Student: The target is S-adenosylmethionine decarboxylase from Actinomycetes: MGDRVNDFDFTGTHVLCDISAVAPELIENDDHVLKAVLRGIEASGATLCGTQSKKFEPLGVTAVFVLSESHVSVHTYPERCSLFVDAFTCGTTCDPERIVHEVLRALGPCETRTSVIHRGTPARSLTSVVGAL

The starting binder is a nanobody: EVKLVESGGGLVQPGGSLRLSCAASGRVTSTDPMGWYRQTPGKQRDLVAGITADGYLPYGDSVKGRFTISRDNTKNTVYLQMNSLKPEDTAVYYCAAAVPEGSPPNLRLYWGQGTQVTVSS

Modelled complex:
Amino acid sequence: MGDRVNDFDFTGTHVLCDISAVAPELIENDDHVLKAVLRGIEASGATLCGTQSKKFEPLGVTAVFVLSESHVSVHTYPERCSLFVDAFTCGTTCDPERIVHEVLRALGPCETRTSVIHRGTPARSLTSVVGAL
Amino acid sequence: EVKLVESGGGLVQPGGSLRLSCAASGRVTSTDPMGWYRQTPGKQRDLVAGITADGYLPYGDSVKGRFTISRDNTKNTVYLQMNSLKPEDTAVYYCAAAVPEGSPPNLRLYWGQGTQVTVSS
Repeated sequence: MGDRVNDFDFTGTHVLCDISAVAPELIENDDHVLKAVLRGIEASGATLCGTQSKKFEPLGVTAVFVLSESHVSVHTYPERCSLFVDAFTCGTTCDPERIVHEVLRALGPCETRTSVIHRGTPARSLTSVVGAL
Repeated sequence: EVKLVESGGGLVQPGGSLRLSCAASGRVTSTDPMGWYRQTPGKQRDLVAGITADGYLPYGDSVKGRFTISRDNTKNTVYLQMNSLKPEDTAVYYCAAAVPEGSPPNLRLYWGQGTQVTVSS
């Protein structure tokens, strides 16, 4: 049985979203934004480990959500009716696009620009069992 | 395709009321964010009232307590009840819907053609 299954799934998906033209009443409501991120984390299948946030004067928040093997961050700029969201989840069982999706659904009519970056090295576990076909 | 059809605009005296309707068709679902915006010449469109996917109802500060947004999901229609109208409420009112598109999904704004509301002093 040796360790011929040295392959492991070392991958992650990083979703980056620039959000603009958000209604002032929505972007200024820090709790509304942060609750949307929490719902997105739940929908993604990721496990929340902790949160750190900083509220700014007169308005704005930066928050980082620590996940089991990854993170989510959000930065609001109410003076520009804008925010940045990045969501990174490792492995193949979580869907970080769900995190961004839930944030967008909470912000009402707005404009977005989303990029997805795939990171790491895919696992070859099936190849290990079958061999090199 | 997305189509938004507004109705209910018109001329009204100060203190009067109007009800705007926006019927949505195409890819707009009952959980997509929708709202009403208004625009006067030379200015950006401002939020009047919205409905987020999670049911939050944002209102512009100048209309709180006077305007009420609602949705009838069976008709895929959003309403704006406008009470105690003032001359400064005079504007073109636009219905908007935000619909996820593409992969990765982006939120795209779709706009109706607008309906004029005039509050005559």

How does it sit, with residues numbered sequentially along each chain?

Tutor: The structures and binding effects here are all model predictions, so experiments might show something different. The binder's CDR2 loop lies against the end of a target helix, at Arg105 and Ala106, and forms a salt bridge with target Arg39. CDR1 meets the target's loop at Gly108 and Pro109, and CDR3 follows that loop into the strand running from Glu111 to Thr114. CDR2 and the framework also reach a target patch around Ala23 and Leu26.

Student: Binder Pro33 in CDR1 touches target Gly108 and Pro109, while Thr52 in CDR2 touches target Ala106 and Gly108. What happens with Pro33→Leu and Thr52→Val together?

Tutor: The design comes out behind the start in the prediction, with no reliable placement on the target. Leucine may crowd the loop, or the threonine hydroxyl may matter, but the two effects cannot be separated.

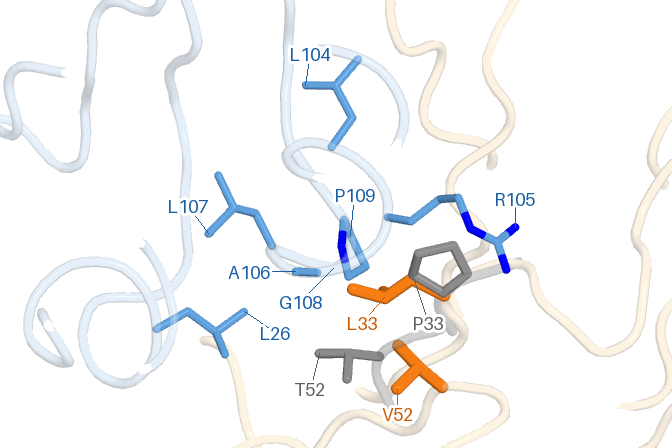
Pro33→Leu and Thr52→Val overlaid on the earlier pose, with old side chains gray, new ones orange, and target residues including Ala106, Gly108 and Pro109 blue. In every panel, a dashed line is a polar contact in that particular model; only those that persist from model to model count as bonds in the text.

Student: Asp54 in CDR2 makes the salt bridge to target Arg39. What about Asp54→Glu?

Tutor: It is predicted to be very harmful, and no dependable complex emerges. The charge is unchanged, so the site probably needs aspartate's shorter reach.

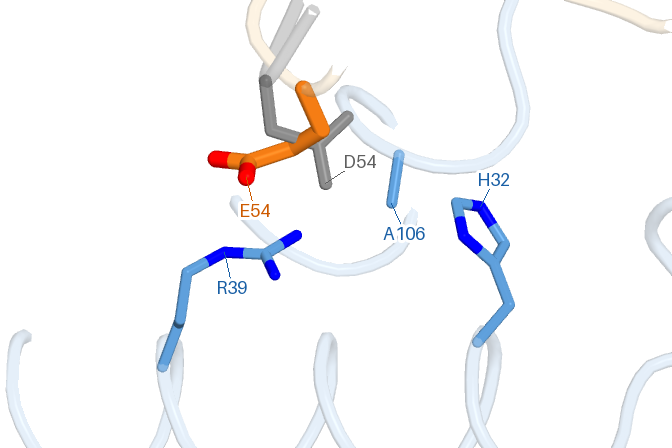
Asp54→Glu beside target His32, Arg39 and Ala106.

Student: Pro58, also in CDR2, rests on target Leu26. How does Pro58→Phe fare?

Tutor: It comes out far ahead in the prediction and becomes the running best. The ring covers target Ala23 and Glu25 as well as Leu26. Elsewhere, binder Asp32 gains a salt bridge to target Arg105, and binder Pro100 meets target Leu104 and Arg105. A broad nonpolar side chain probably fills this patch better than proline does.

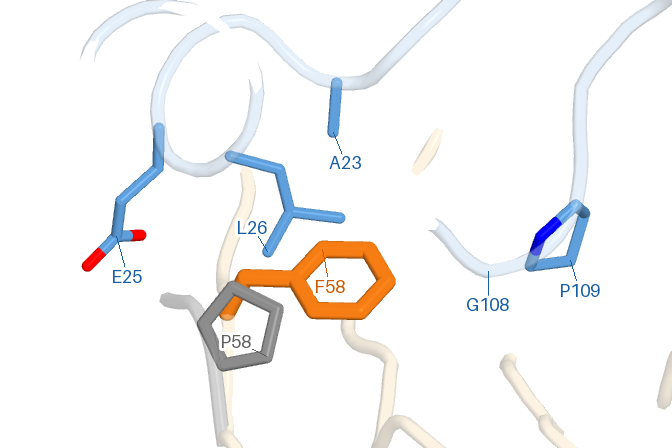
Pro58→Phe with target Ala23, Glu25 and Leu26.

Student: With binder Phe58 covering that patch, what does Phe58→Asn do?

Tutor: That replacement is predicted to be harmful, so Phe58 stays. Asparagine still reaches target Ala23 and Glu25 but loses Leu26, although binder Thr52 picks up target Leu107. This suggests that hydrophobic cover over the target's Leu26 matters.

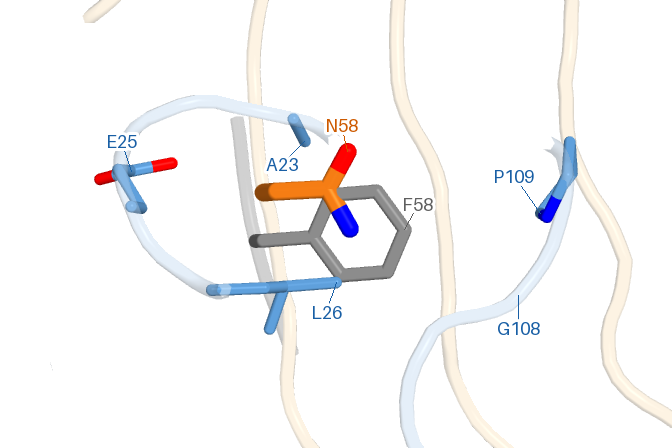
Phe58→Asn with target Ala23, Glu25 and Leu26.

Student: In the running best, binder Thr52 lies against target Leu26 and Ala106. And Thr52→Glu?

Tutor: The prediction puts it far behind, without a trustworthy pose. A longer, charged side chain is probably hard to bury between those nonpolar neighbours.

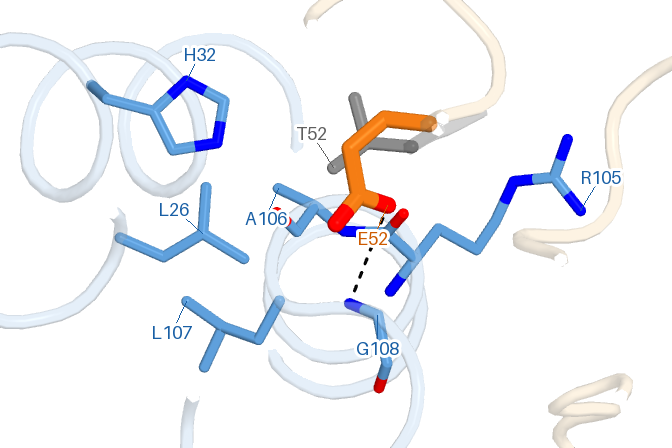
Thr52→Glu among target Leu26, Ala106 and Gly108.

Student: Thr31 in CDR1 only grazes target Arg105. What comes of Thr31→Asp?

Tutor: It is predicted to be harmless but brings no gain, and it is not carried forward. Aspartate also just brushes the arginine, apparently too loosely for their opposite charges to count.

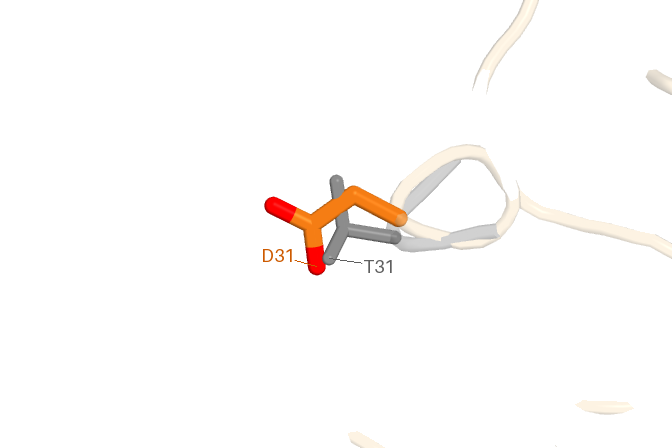
Thr31→Asp, with no target residue near enough to be drawn.

Student: Tyr59 in CDR2 has a backbone hydrogen bond with target Glu25. What about Tyr59→Arg?

Tutor: The design comes out about level in the prediction, and tyrosine stays. The hydrogen bond persists, though binder Lys64 loses its salt bridge to target Glu25. A backbone contact plausibly depends little on the side chain.

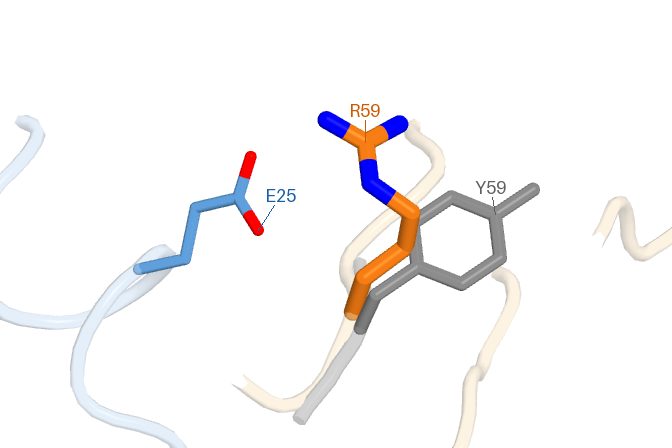
Tyr59→Arg next to target Glu25.

Student: Ala53 in CDR2 nestles against target Arg105, and their backbones share a hydrogen bond. How does Ala53→Trp do?

Tutor: It is predicted to be very harmful. Tryptophan touches target Arg39, Arg105 and Ala106, but the backbone bond disappears, as does the salt bridge from binder Asp32 to target Arg105. The bulky ring probably pries the backbones apart, so touching more residues need not mean fitting better.

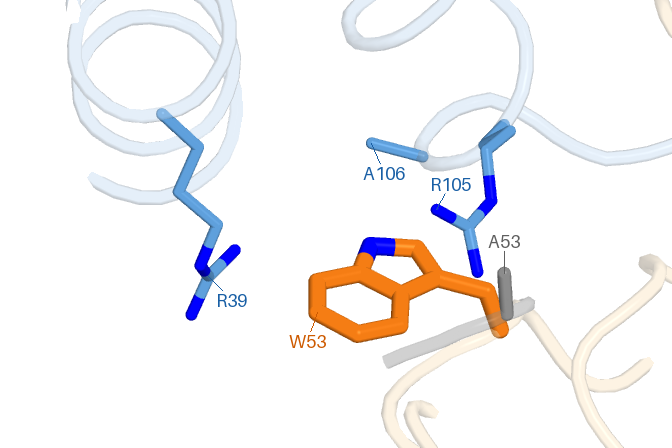
Ala53→Trp against target Arg39, Arg105 and Ala106.

Student: Binder Pro33 now contacts target Arg105 and Gly108. Tyr56 in CDR2 lies on target Leu26 and His32 and hydrogen-bonds to Asn29. What happens with Pro33→Ala plus Tyr56→Asp?

Tutor: The pair comes out ahead in the prediction, and both enter the running best. Ala33 sits on target Gly108 and Pro109, while Asp56 has no lasting target contact. Binder Thr52 trades target Leu26 for Gly108, and binder Ala53 adds a backbone hydrogen bond to target Arg105, although the salt bridge from binder Asp32 goes. Smaller side chains may let the loops settle against the helix end, but neither replacement can be credited alone.

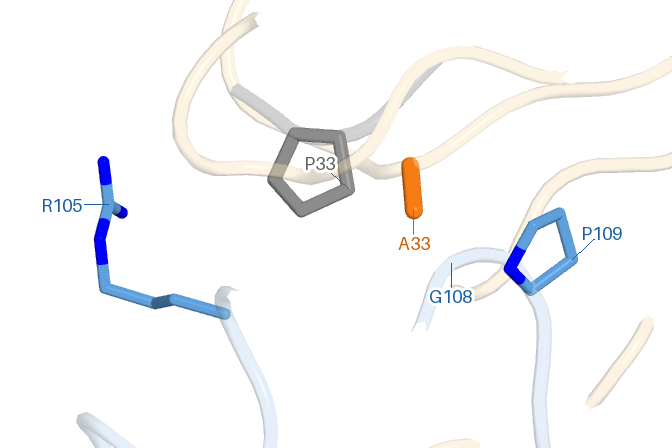
Pro33→Ala with target Arg105, Gly108 and Pro109.

Student: Leu109 in CDR3 lies along target Pro109, Cys110 and Glu111. What does Leu109→Met do?

Tutor: It is predicted to be harmful. Methionine keeps those neighbours and adds a backbone hydrogen bond to target Glu111, and binder Pro105 gains one to target Thr114. However, binder Asn106 no longer rests on target Thr112 and Arg113. These mixed changes do not clearly explain the result.

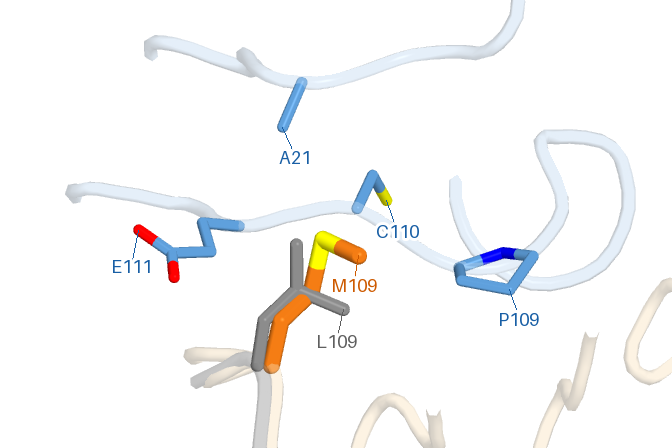
Leu109→Met along target Pro109, Cys110 and Glu111.

Student: Binder Ala53 remains hydrogen-bonded to target Arg105. What about Ala53→Glu?

Tutor: That design falls far behind in the prediction, and its placement is uncertain. Nearby target arginines might seem to invite an acid, but with tryptophan also disfavoured, lack of room is the likelier story.

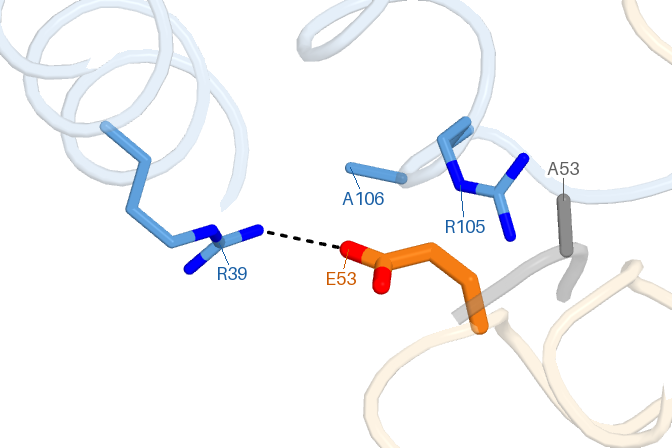
Ala53→Glu near target Arg39, Arg105 and Ala106.

Student: Pro105 in CDR3 makes only glancing contact with target Thr114. How does Pro105→Leu fare?

Tutor: It is predicted to be helpful and joins the running best. Leucine reaches Glu97, Val100 and His101 on the target helix and Thr114 on the strand, with backbone hydrogen bonds to target Thr112 and Thr114. Binder Leu109 gains a backbone bond to target Glu111, while binder Asn106 lets go of target Thr112. Leucine probably fills the space between helix and strand, and unlike proline it has a backbone NH to donate.

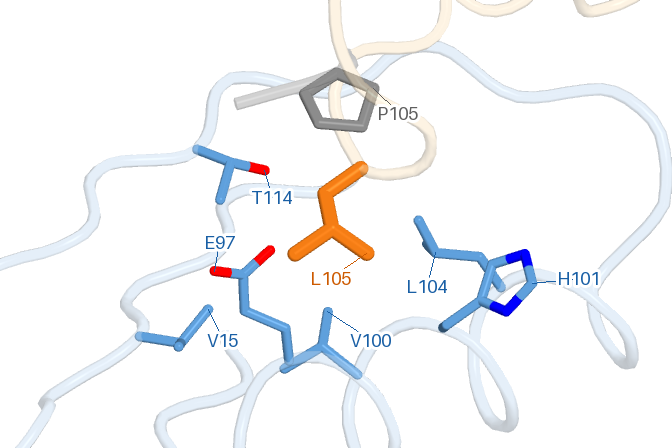
Pro105→Leu, with the old binder overlaid on the new pose, among target Glu97, Val100, His101 and Thr114.

Student: Binder Ala33 sits on target Gly108 and Pro109. What follows from Ala33→Lys?

Tutor: The replacement is predicted to be very harmful. Lysine adds contacts with target Leu104 and Leu107, but binder Thr52 leaves target Gly108 and binder Ala53 loses a backbone bond to target Arg105. A long, charged side chain here seems to unsettle CDR2.

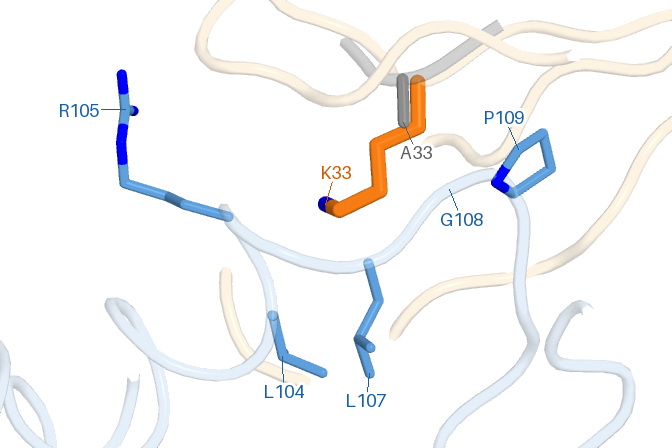
Ala33→Lys with target Leu104, Leu107, Gly108 and Pro109.

Student: Take that same alanine on the target loop, together with binder Leu109 along target Pro109 to Glu111. What about Ala33→Val with Leu109→Phe?

Tutor: Together they come out far behind in the prediction. The binder shifts, putting Val33 on target Ala106 and Phe109 on target Gly108 and Pro109. Binder Asp56 finds a salt bridge with target Lys35, but the backbones of binder Ala53 and target Arg105 lose their bond. Extra bulk at either position could be responsible.

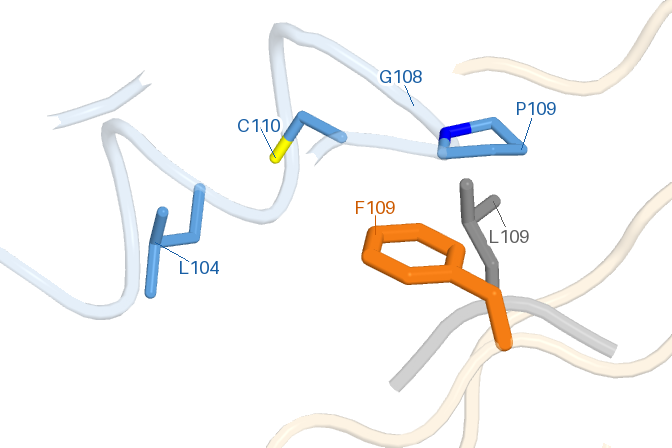
Leu109→Phe, with the old binder overlaid on the new pose, near target Gly108, Pro109 and Cys110.

Student: Pro104 in CDR3 skims target His101 and Leu104, and binder Leu109 still follows target Pro109 to Glu111. How do Pro104→Leu and Leu109→His do together?

Tutor: They are predicted to be very harmful. The new leucine meets target Arg98 and His101, but the pose moves. Histidine ends up on target Gly108 and Pro109, which binder Ala33 no longer touches. Losing the hold on target Cys110 and Glu111 may be the cost, though neither replacement is isolated.

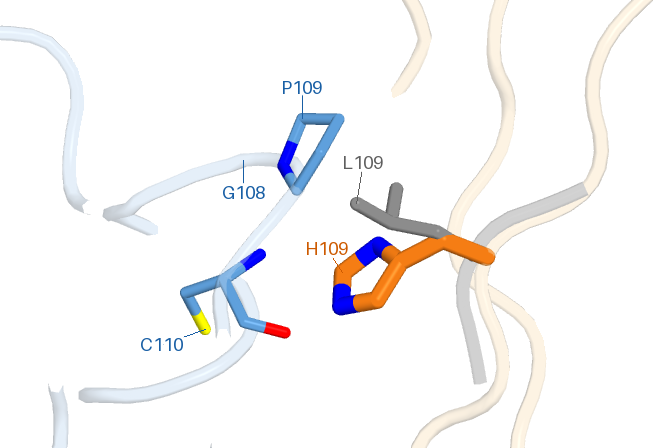
Leu109→His, with the old binder overlaid on the new pose, beside target Gly108, Pro109 and Cys110.

Student: Asn106 in CDR3 hydrogen-bonds to the backbone of target Thr114. And Asn106→Ser?

Tutor: It is predicted to be harmless, with no advantage, so asparagine stays. Serine hardly reaches target Thr112 and Thr114, which suggests that the lost hydrogen bond contributes little in this design.

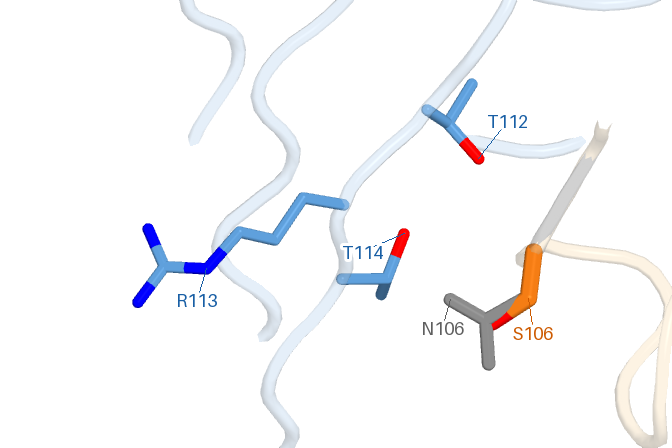
Asn106→Ser beside target Thr112, Arg113 and Thr114.

Student: Leu107 in CDR3 presses against target Leu104 and Thr112 and makes backbone hydrogen bonds with that threonine. What does Leu107→Glu do?

Tutor: It comes out behind in the prediction. The backbone bonds survive, but the side-chain packing is gone. Charged glutamate is probably a poor partner for the target's nonpolar Leu104.

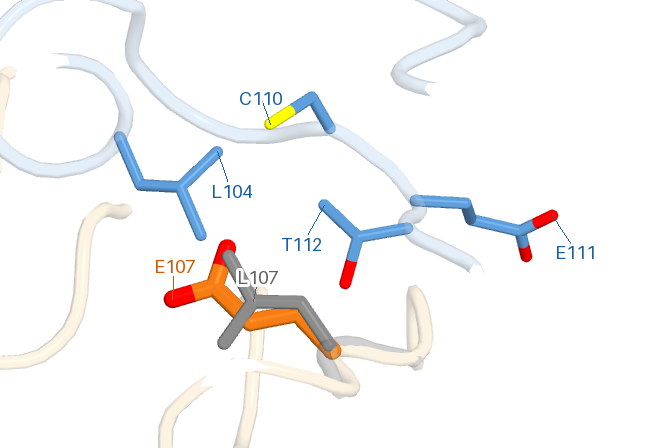
Leu107→Glu with target Leu104, Glu111 and Thr112.

Student: Which design is best overall?

Tutor: The one carrying Pro33→Ala, Tyr56→Asp, Pro58→Phe and Pro105→Leu. It comes out far ahead of the start in the prediction, with a confidently modelled interface.

Its sequence is: EVKLVESGGGLVQPGGSLRLSCAASGRVTSTDAMGWYRQTPGKQRDLVAGITADGDLFYGDSVKGRFTISRDNTKNTVYLQMNSLKPEDTAVYYCAAAVPEGSPLNLRLYWGQGTQVTVSS

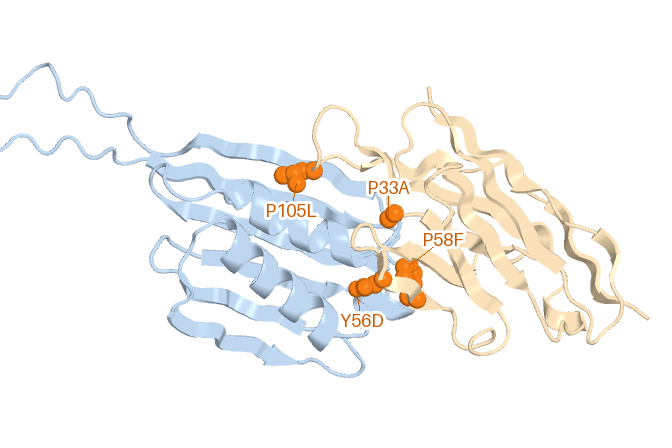
The whole final complex, with the target pale blue, the binder pale orange, and side chains that differ from the start as orange spheres.

Student: So what does this target want from a binder?

Tutor: The predictions favour hydrophobic packing around a close backbone fit. Binder position 58 does best with an aromatic ring over target Ala23 and Leu26. In CDR3, they favour leucine at 105 between the target's helix and strand, at 107 against target Leu104, and at 109 along target Pro109 to Glu111, each supported by backbone hydrogen bonding.

Where the target helix ends, the preference is for compact binder residues: alanine at 33 and 53, threonine at 52, and aspartate at 54, which in the final design forms salt bridges with target Arg39 and Arg105. Binder positions 31, 59 and 106 appear more forgiving, though each has only one replacement to judge by.

The predictions argue against bulk at binder positions 33 and 53, a longer acid at 54, glutamate at 52 or 107, a small polar residue at 58, and even the mild change to methionine at 109. Extra contacts are not expected to pay when they cost the backbone bonds between binder Ala53 and target Arg105.